A tyrosine on a helix of the target, with a tryptophan one turn away, was the most distinctive residue of this site, offering both a ring to lie against and a hydroxyl for hydrogen bonds. The target was the glutamate mutase sigma subunit from Actinomycetes, and the binder was a 63-residue helical minibinder. The structures and binding effects described here, however plausible, were computed and never measured.

Target sequence: MNSMPGTPMPTVLVTGTSSDAHTWNLVYLQLLLEEWGHEVTNLGPCAPDDLVMGSAVELRPDLIVVSSVNGHGHQDGLRLVQVLRARPELAGTTIVIGGKLGTDGLRNVGQVRRLLAAGYDGVFDDGDVNAFRDMLARPPARAVS

Starting binder sequence: SEEELEKLVKRIVKEIVSENRDKIREMYLKDTGGDEASFEKFIKRFKKVFEIVIKPEFLKLLQ

Folding the sequences together gives this model.
């Protein structure tokens, strides 16, 4: 049960946002997740909202990680999560957003609050990888029943 | 051609990795507690995965 007891969210969808062309941060994130025992599908940079939604509905991942480092992550993130949370197939899916895991991405409290209110289960700023890893080890926020 | 696309992708990935190698190493060692040997394995896998992830963007250029 290595994929279940030690990794509550074994299947992860990683994606950039539609306006973010940065790629190496997505690859870095994928490799960390794989090193920690997750199965990762990576949609890459410049992923349109419909691609992300369609892939998520088909894959039914335990976790969706949205990564944005271009400064538009708040606006793109709000739009994407509205599309994802409109899908009943994803009602139990944990969805988080982060920028520059391990870098100096700064966000104000108002942006974090709006992202959480829109449907994200977590916002990971400035690359505090320990907080992200701790979340992965805990029971998912949206466990059905 | 497909061969020319693969050469272009490999060249671009090599340049990006070379330009960001020190930053990636610093992040990796901090985030994982790894050592130089584990980083060398990590960065080899990083290049391979990077080529896979970015290739669809370059395939659009052939459309």
């Amino acid at each position: 049960m290595n994929s279940m007891p030690g990794t509550p969210m074994p299947t992860v969808l990683v994606t950039g946002t539609s306006s973010d062309a940065h790629t190496w941060n997505l690859v870095y994130l994928q490799l960390l997740l794989e090193e920690w025992g997750h199965e990762v599908t990576n949609l890459g940079p410049c992923a349109p909202d419909d691609l992300v939604m369609g892939s998520a509905v088909e894959l039914r991942p335990d976790l969706i990680v949205v990564s944005s480092v271009n400064g538009h992550g708040h606006q793109d993130g709000l739009r994407l999560v509205q599309v994802l949370r409109a899908r009943p197939e994803l009602a139990g899916t944990t969805i988080v957003i982060g920028g520059k895991l391990g870098t100096d991405g700064l966000r104000n409290v108002g942006q974090v609050r709006r992202l959480l209110a829109a449907g994200y289960d977590g916002v990971f700023d400035d690359g505090d990888v320990n907080a992200f890893r701790d979340m992965l080890a805990r029971p998912p926020a949206r466990a059905v029943s | 051609s497909e061969e020319e696309l693969e050469k272009l992708v490999k060249r671009i990935v090599k340049e990006i990795v070379s330009e960001n190698r020190d930053k990636i190493r610093e992040m990796y060692l901090k985030d994982t507690g790894g050592d130089e040997a584990s980083f060398e394995k990590f960065i080899k896998r990083f290049k391979k995965v990077f080529e896979i992830v970015i290739k669809p963007e370059f395939l659009k250029l052939l459309q």

At the start, the binder's first helix gathered Lys23, Ile24, Met27, Tyr28 and Asp31 around those aromatics, the target's Trp24 and Tyr28. Its second helix laid Phe42, Arg45, Phe46, Val49, Phe50, Val53 and Ile54 along a largely nonpolar strip running from the target's Leu31 past Val27 to Thr23. Each design was built on, and compared with, the best one so far, called the reference. Residues below belong to the binder unless assigned to the target; both chains have a Tyr28.

Once Phe42→Ile was in the sequence, predicted affinity was about unchanged. The phenylalanine had rested against the target's Tyr28 and Leu31, whereas isoleucine only grazed the target's Leu31 and Glu35, and Val49 picked up a contact with target Gln30. A smaller hydrophobic side chain apparently sufficed here. The starting design remained the reference.

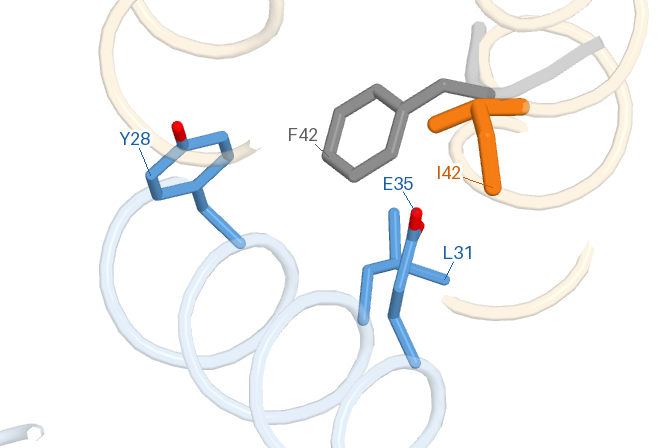
Phe42→Ile beside target Tyr28, Leu31 and Glu35, with the old side chain gray, the new one orange and target residues blue. The close-ups each come from a single predicted structure, whose polar contacts are dashed; some don't hold up in repeat predictions, and the text doesn't count them.

Glu40→Gln improved predicted affinity for the target. Neither side chain at this second-helix position kept up any contact with the target, so the interface does not explain why trading a negative charge for a neutral amide helped. Gln40 was carried forward in the new reference.

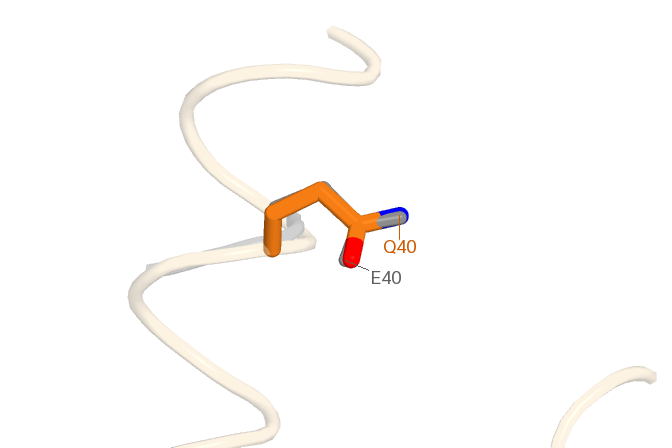
Glu40→Gln, with no target residue near enough to be drawn.

With Asp31→Gln, the binder's computed affinity fell. Aspartate had hydrogen-bonded to target Tyr28 and touched target Val129; glutamine did the same and also leaned against that tyrosine. No lost contact accounts for the decline, although the shorter, charged carboxylate may be the better hydrogen-bond partner. Asp31 stayed.

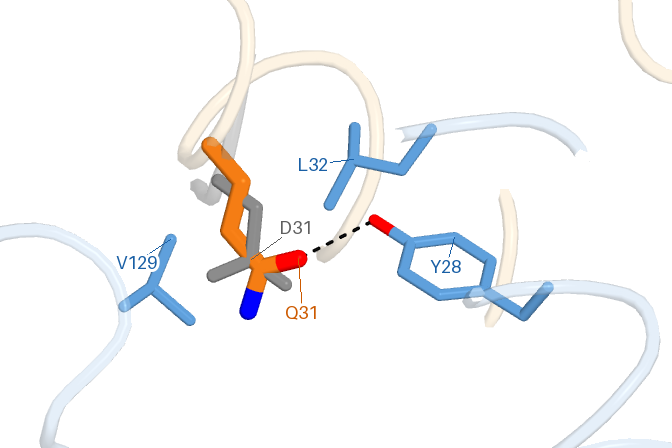
Asp31→Gln near target Tyr28, Leu32 and Val129.

For Ile16→Leu, Met27→Gln and Tyr28→Ala together, the prediction was much weaker binding than the reference. Position 16 had no lasting contact before or after. Gln27 kept the backbone hydrogen bond with target Tyr28 but lost methionine's contact with target Trp24. Ala28 gave up both its own backbone hydrogen bond with that tyrosine and a contact with target Glu35. Thinner cover over the target's aromatics is a plausible cause, though no one substitution can be blamed, and none was kept.

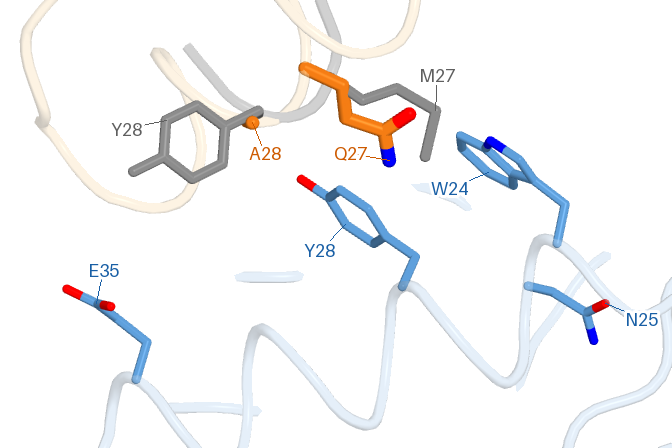
Met27→Gln and Tyr28→Ala with target Trp24, Asn25, Tyr28 and Glu35.

Once Phe46→Ile was introduced, expected affinity was far lower. The ring had sat in the middle of the interface, among the target's Trp24, Val27, Tyr28 and Leu31. Isoleucine no longer reached the tyrosine, and Lys23 came away from the tryptophan; new contacts from Val49 to target Gln30 and Leu31 did not compensate. A side chain that branches next to the backbone may be the wrong shape for this spot. The reference stood.

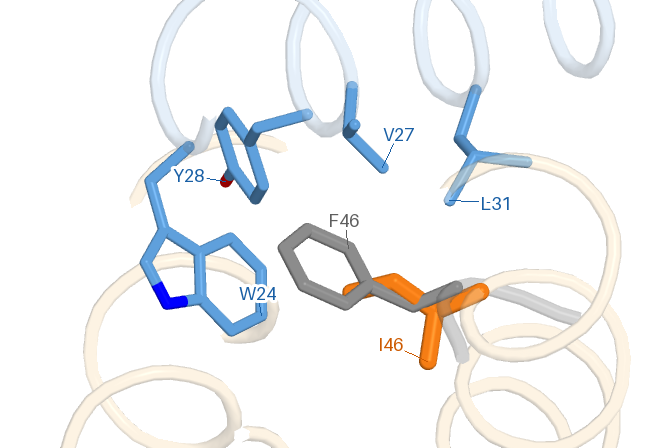
Phe46→Ile among target Trp24, Val27, Tyr28 and Leu31.

Phe42→Gln sharply weakened predicted affinity and was dropped. The variant could not be placed reliably on the target, leaving no new contacts to read. Since isoleucine had been tolerated here, the likely trouble was a polar amide facing the target's Leu31 and the ring of its Tyr28, more than the loss of aromaticity.

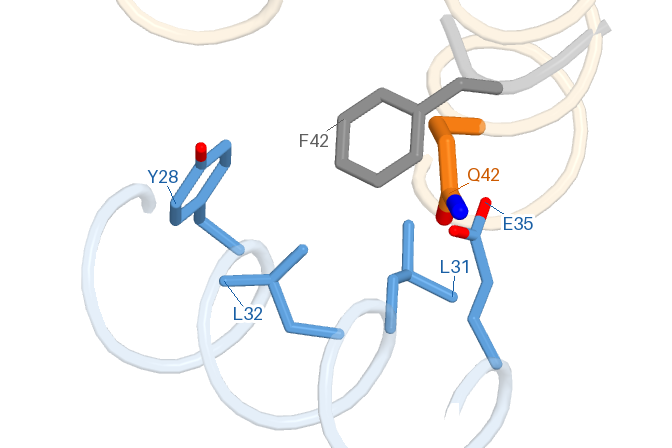
Phe42→Gln, overlaid on the reference pose, near target Tyr28, Leu31, Leu32 and Glu35.

With Lys23→Gly, Phe50→Val and Ile54→Met, modelled affinity fell steeply. Glycine lost the lysine's contact with target Trp24. Phe50 had spanned the target's Thr23, Trp24 and Val27, of which valine reached only Val27, while Met54 still met target Thr23. Uncovering the tryptophan from both helices probably hurt, and glycine can destabilize a helix, but these effects were not separated. The set was discarded.

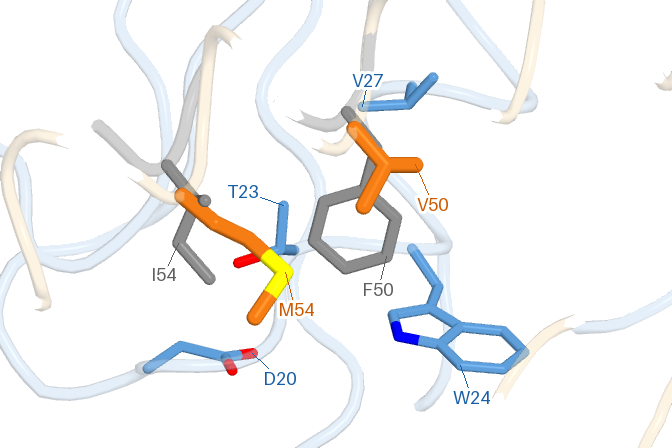
Phe50→Val and Ile54→Met with target Asp20, Thr23, Trp24 and Val27.

For Val53→Ala, binding was predicted to be weaker than in the reference. Valine had fitted against the target's Thr23, Val27 and Asn42, while alanine merely brushed the target's Thr23, Val27 and Pro45. A lone methyl group seemed too small to fill the space where the target's loop, helix and strand meet, and Val53 was retained.

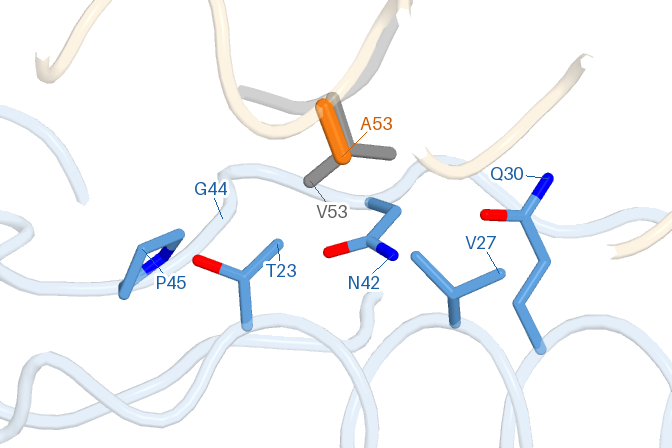
Val53→Ala near target Thr23, Val27, Asn42 and Pro45.

Once Met27→Tyr, Phe42→Tyr and Val49→Trp were in place, predicted affinity was much lower, and the reference was unchanged. No dependable binding arrangement emerged. The original residues had together covered the target's Trp24, Val27, Tyr28 and Leu31. Every replacement was larger and added a polar group, so crowding or poorly satisfied polar atoms could have been responsible.

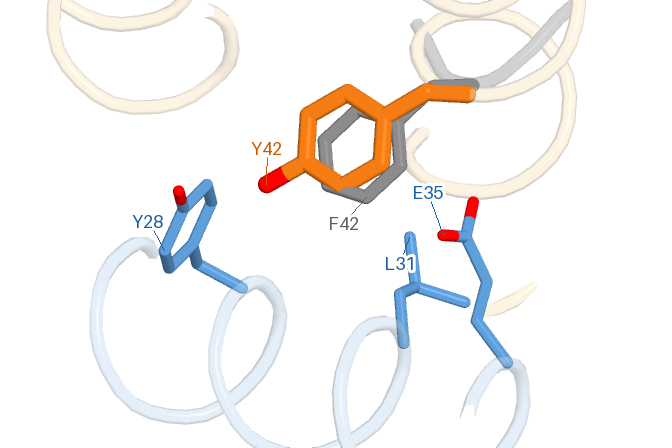
Phe42→Tyr, overlaid on the reference pose, beside target Tyr28, Leu31 and Glu35.

The combination of Met27→Gln, Asp31→Tyr and Arg45→Lys greatly weakened computed affinity and was set aside. In the reference, Met27 and Asp31 held target Tyr28, while Arg45 lay along target Leu31 and formed a salt bridge with target Glu34. The variant's placement was too uncertain to show which of these interactions suffered.

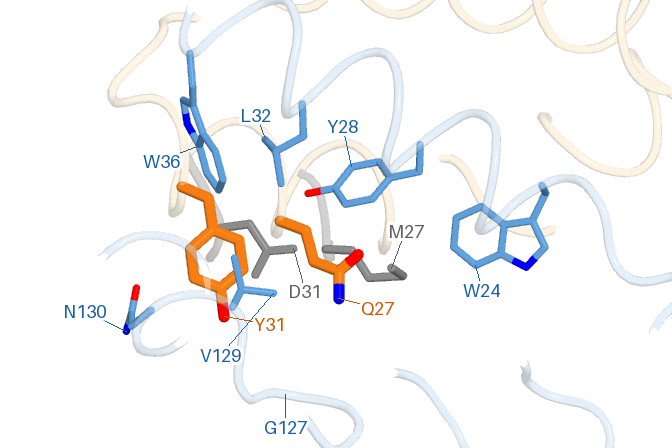
Asp31→Tyr and Met27→Gln near target Trp24, Tyr28, Leu32, Trp36 and Val129.

With Asp31→Trp, Arg45→Lys and Phe46→Met, expected affinity dropped a long way. This design also lacked a trustworthy bound structure. It put a bulky ring in place of a small hydrogen-bond partner of target Tyr28, changed the partner of target Glu34, and swapped the central ring for a flexible chain. Any of these might have mattered, and none went forward.

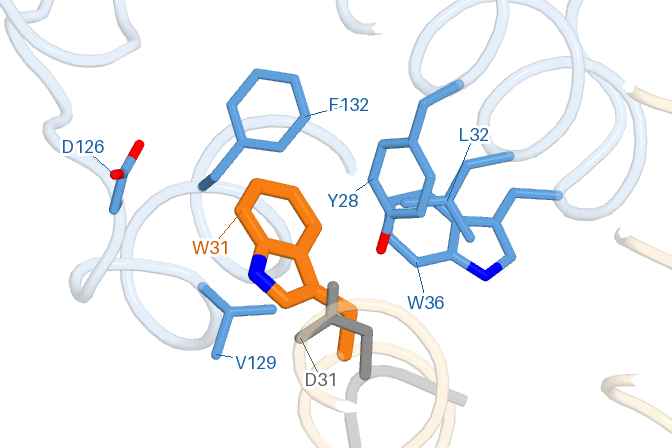
Asp31→Trp with target Tyr28, Leu32, Trp36, Asp126, Val129 and Phe132.

For Ile24→His, Val49→Ser and Ile54→Arg, the computed verdict was far weaker binding, so the reference held. The old side chains had made nonpolar contacts with the target's Trp24, Val27 and Thr23, respectively. The variant found no convincing position, perhaps because polar groups now interrupted the hydrophobic face on both helices.

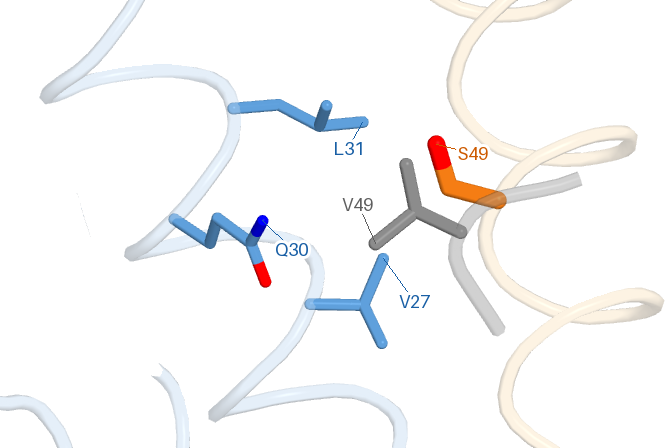
Val49→Ser beside target Val27, Gln30 and Leu31.

Once Ile16→Thr, Glu57→Tyr and Lys60→Arg were in the sequence, predicted affinity was higher. Glu57 and Lys60, near the end of the second helix, had only skimmed a target loop. Tyr57 now lay against that loop's Pro45 and Cys46, and Arg60 hydrogen-bonded to their backbone. Thr16 also touched target Trp24, which Ile16 had not done steadily. Aromatic rings sit well on proline, and arginine suits exposed carbonyls, so a firmer hold on the loop is a reasonable explanation, though no substitution was isolated. All three entered the reference.

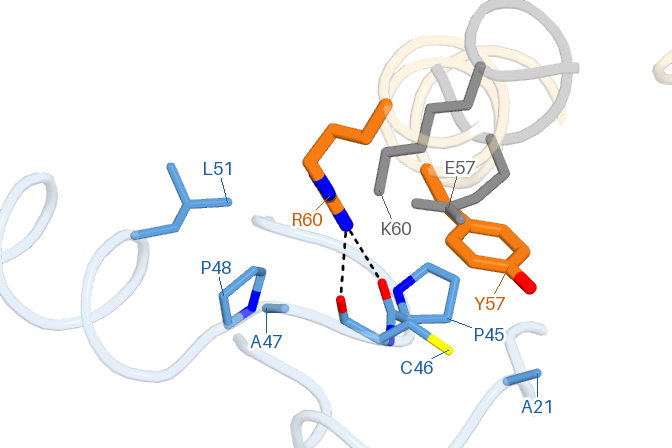
Lys60→Arg and Glu57→Tyr near target Pro45, Cys46, Ala47, Pro48 and Leu51.

Together, Phe46→Ile, Phe50→Asp and Ile54→Val severely weakened modelled affinity and were not adopted. Ile46 lost the target's Trp24 and Tyr28. Asp50 gained a hydrogen bond to target Thr23 but left the tryptophan, as did Thr16, while Val54 preserved the contact with target Thr23. Ile46 had already been costly alone, and a carboxylate against target Val27 may have added to the penalty.

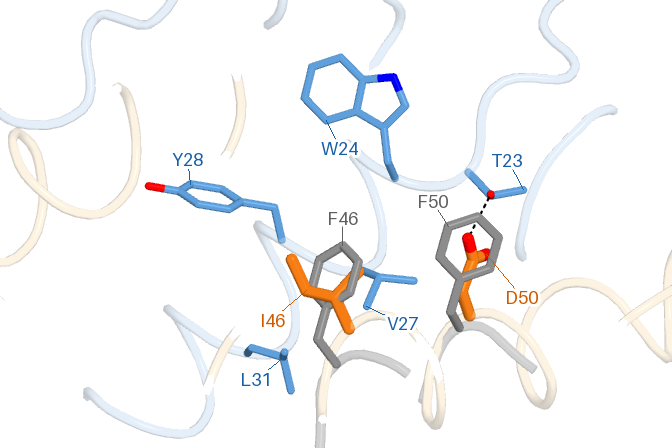
Phe46→Ile and Phe50→Asp with target Thr23, Trp24, Val27, Tyr28 and Leu31.

With Glu6→Lys, Lys23→Glu and Phe46→Leu, predicted affinity rose. Position 6 stayed off the interface, and Glu23 touched target Trp24 as lysine had. Leu46 kept the target's Val27, Tyr28 and Leu31, although both it and Thr16 lost touch with the tryptophan. Leucine branches farther from the backbone than isoleucine and favors helices, which may explain why it was accommodated. The contacts do not account for the gain itself, which could equally have come from the charge reversals. This design became the reference.

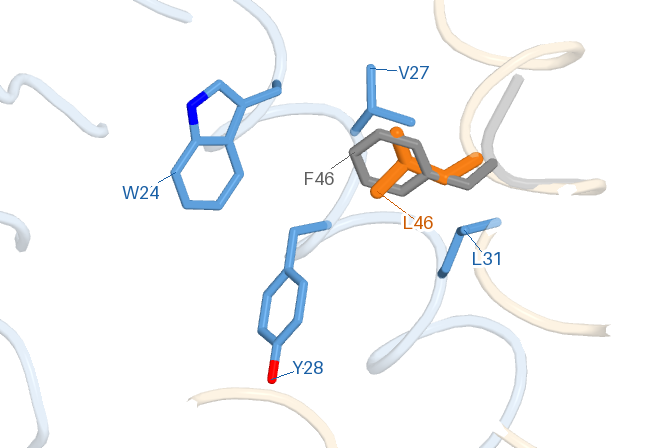
Phe46→Leu among target Trp24, Val27, Tyr28 and Leu31.

For Lys7→Ala, Phe42→Arg and Tyr57→Phe, predicted binding was far below the reference, and the set was dropped. No reliable complex was obtained. Lys7 had been outside the interface, and Phe57 retained a ring like the one that had met the target's Pro45 and Cys46. A charge beside target Leu31 is therefore the likeliest cause, an inference consistent with the earlier glutamine at position 42.

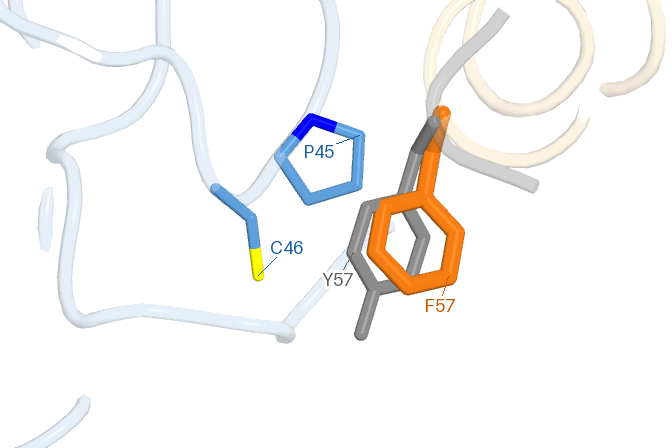
Tyr57→Phe beside target Pro45 and Cys46.

Once Ile24→Gly, Phe42→Ser and Arg60→Gly were made, expected affinity was far lower, and the binder's position was unresolved. The substitutions removed side chains that had covered the target's Trp24, Tyr28 and Leu31 and bonded to its loop backbone. The glycines may also have loosened both helices. The reference stayed as it was.

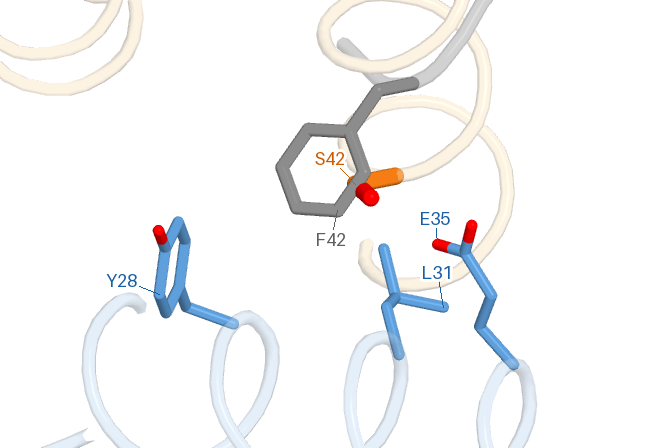
Phe42→Ser, overlaid on the reference pose, near target Tyr28, Leu31 and Glu35.

Glu23→Arg, Tyr28→Ala and Arg60→Tyr jointly weakened predicted affinity by a wide margin. Arg23 left target Trp24 for a glancing contact with target Asp126, and neither Ala28 nor Tyr60 held on to the target, so their predecessors' hydrogen bonds vanished. Met27 also lost its backbone hydrogen bond with target Tyr28, Leu46 parted from that tyrosine, and Asp31 from target Val129. Such widespread losses suggest a shift in how the binder sat, and none of the substitutions was kept.

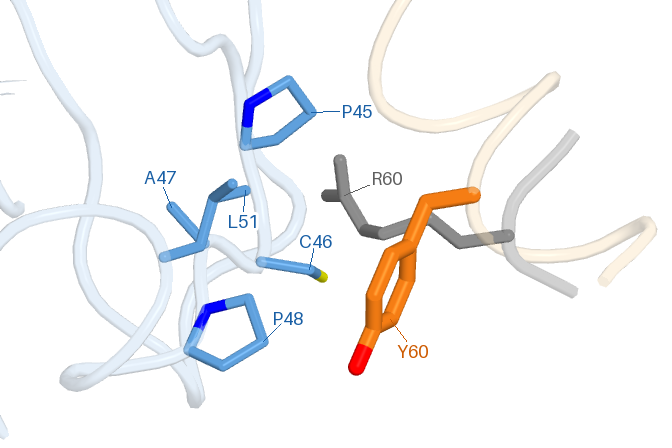
Arg60→Tyr near target Pro45, Cys46, Ala47, Pro48 and Leu51.

With Phe42→Trp, computed affinity stayed about where it was. Tryptophan met the target's Tyr28 and Leu31 as phenylalanine had, while Leu46 lost its contact with that tyrosine at no evident net cost. As with isoleucine, nonpolar character seemed to count for more than size at position 42. The reference kept Phe42.

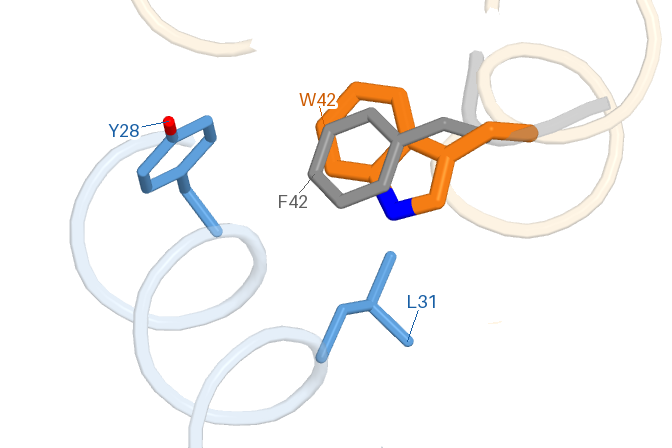
Phe42→Trp against target Tyr28 and Leu31.

The best design overall was thus the reference carrying Glu6→Lys, Ile16→Thr, Lys23→Glu, Glu40→Gln, Phe46→Leu, Glu57→Tyr and Lys60→Arg. It was predicted to bind far better than the start, and its interface was modelled with confidence.

Final binder sequence: SEEELKKLVKRIVKETVSENRDEIREMYLKDTGGDEASFQKFIKRLKKVFEIVIKPYFLRLLQ

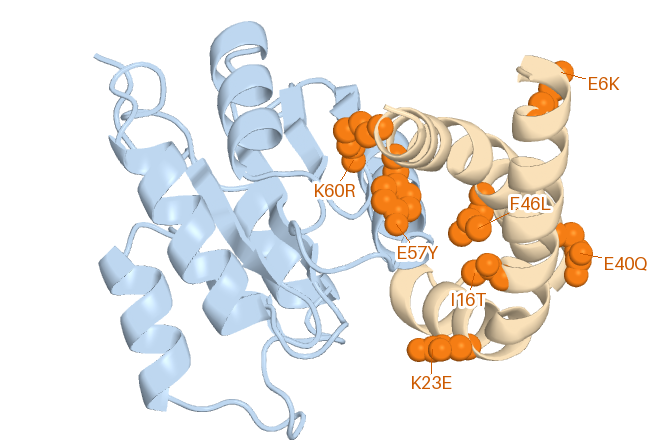
The whole final complex, with the target pale blue, the binder pale orange and side chains that differ from the start as orange spheres.

The predictions favored a continuous hydrophobic face over the target's Thr23, Trp24, Val27, Tyr28 and Leu31, supplied by Ile24, Met27, Phe42, Leu46, Val49, Phe50, Val53 and Ile54. Position 42 accepted phenylalanine, isoleucine or tryptophan. Position 46 was more selective about shape, doing well with phenylalanine or, alongside other changes, leucine, and position 53 preferred valine to alanine. Around that core, the favored designs kept Tyr28 and a short, acidic Asp31 at target Tyr28, Arg45 at target Glu34, and an aromatic Tyr57 with a hydrogen-bonding Arg60 at the target's Pro45 and Cys46. Of these outer positions, only 31 was tested alone.

The single substitutions that the predictions disfavored were glutamine at 31 or 42, isoleucine at 46 and alanine at 53. Combined substitutions argued, less specifically, against polar residues or glycine in the hydrophobic face, shrinking Tyr28 or Phe50, and adding large rings at 27, 31 or 49. Every predicted gain included a change at a position with no steady contact beforehand, so the results favored keeping the core nonpolar and well filled while varying its rim and the surface beyond.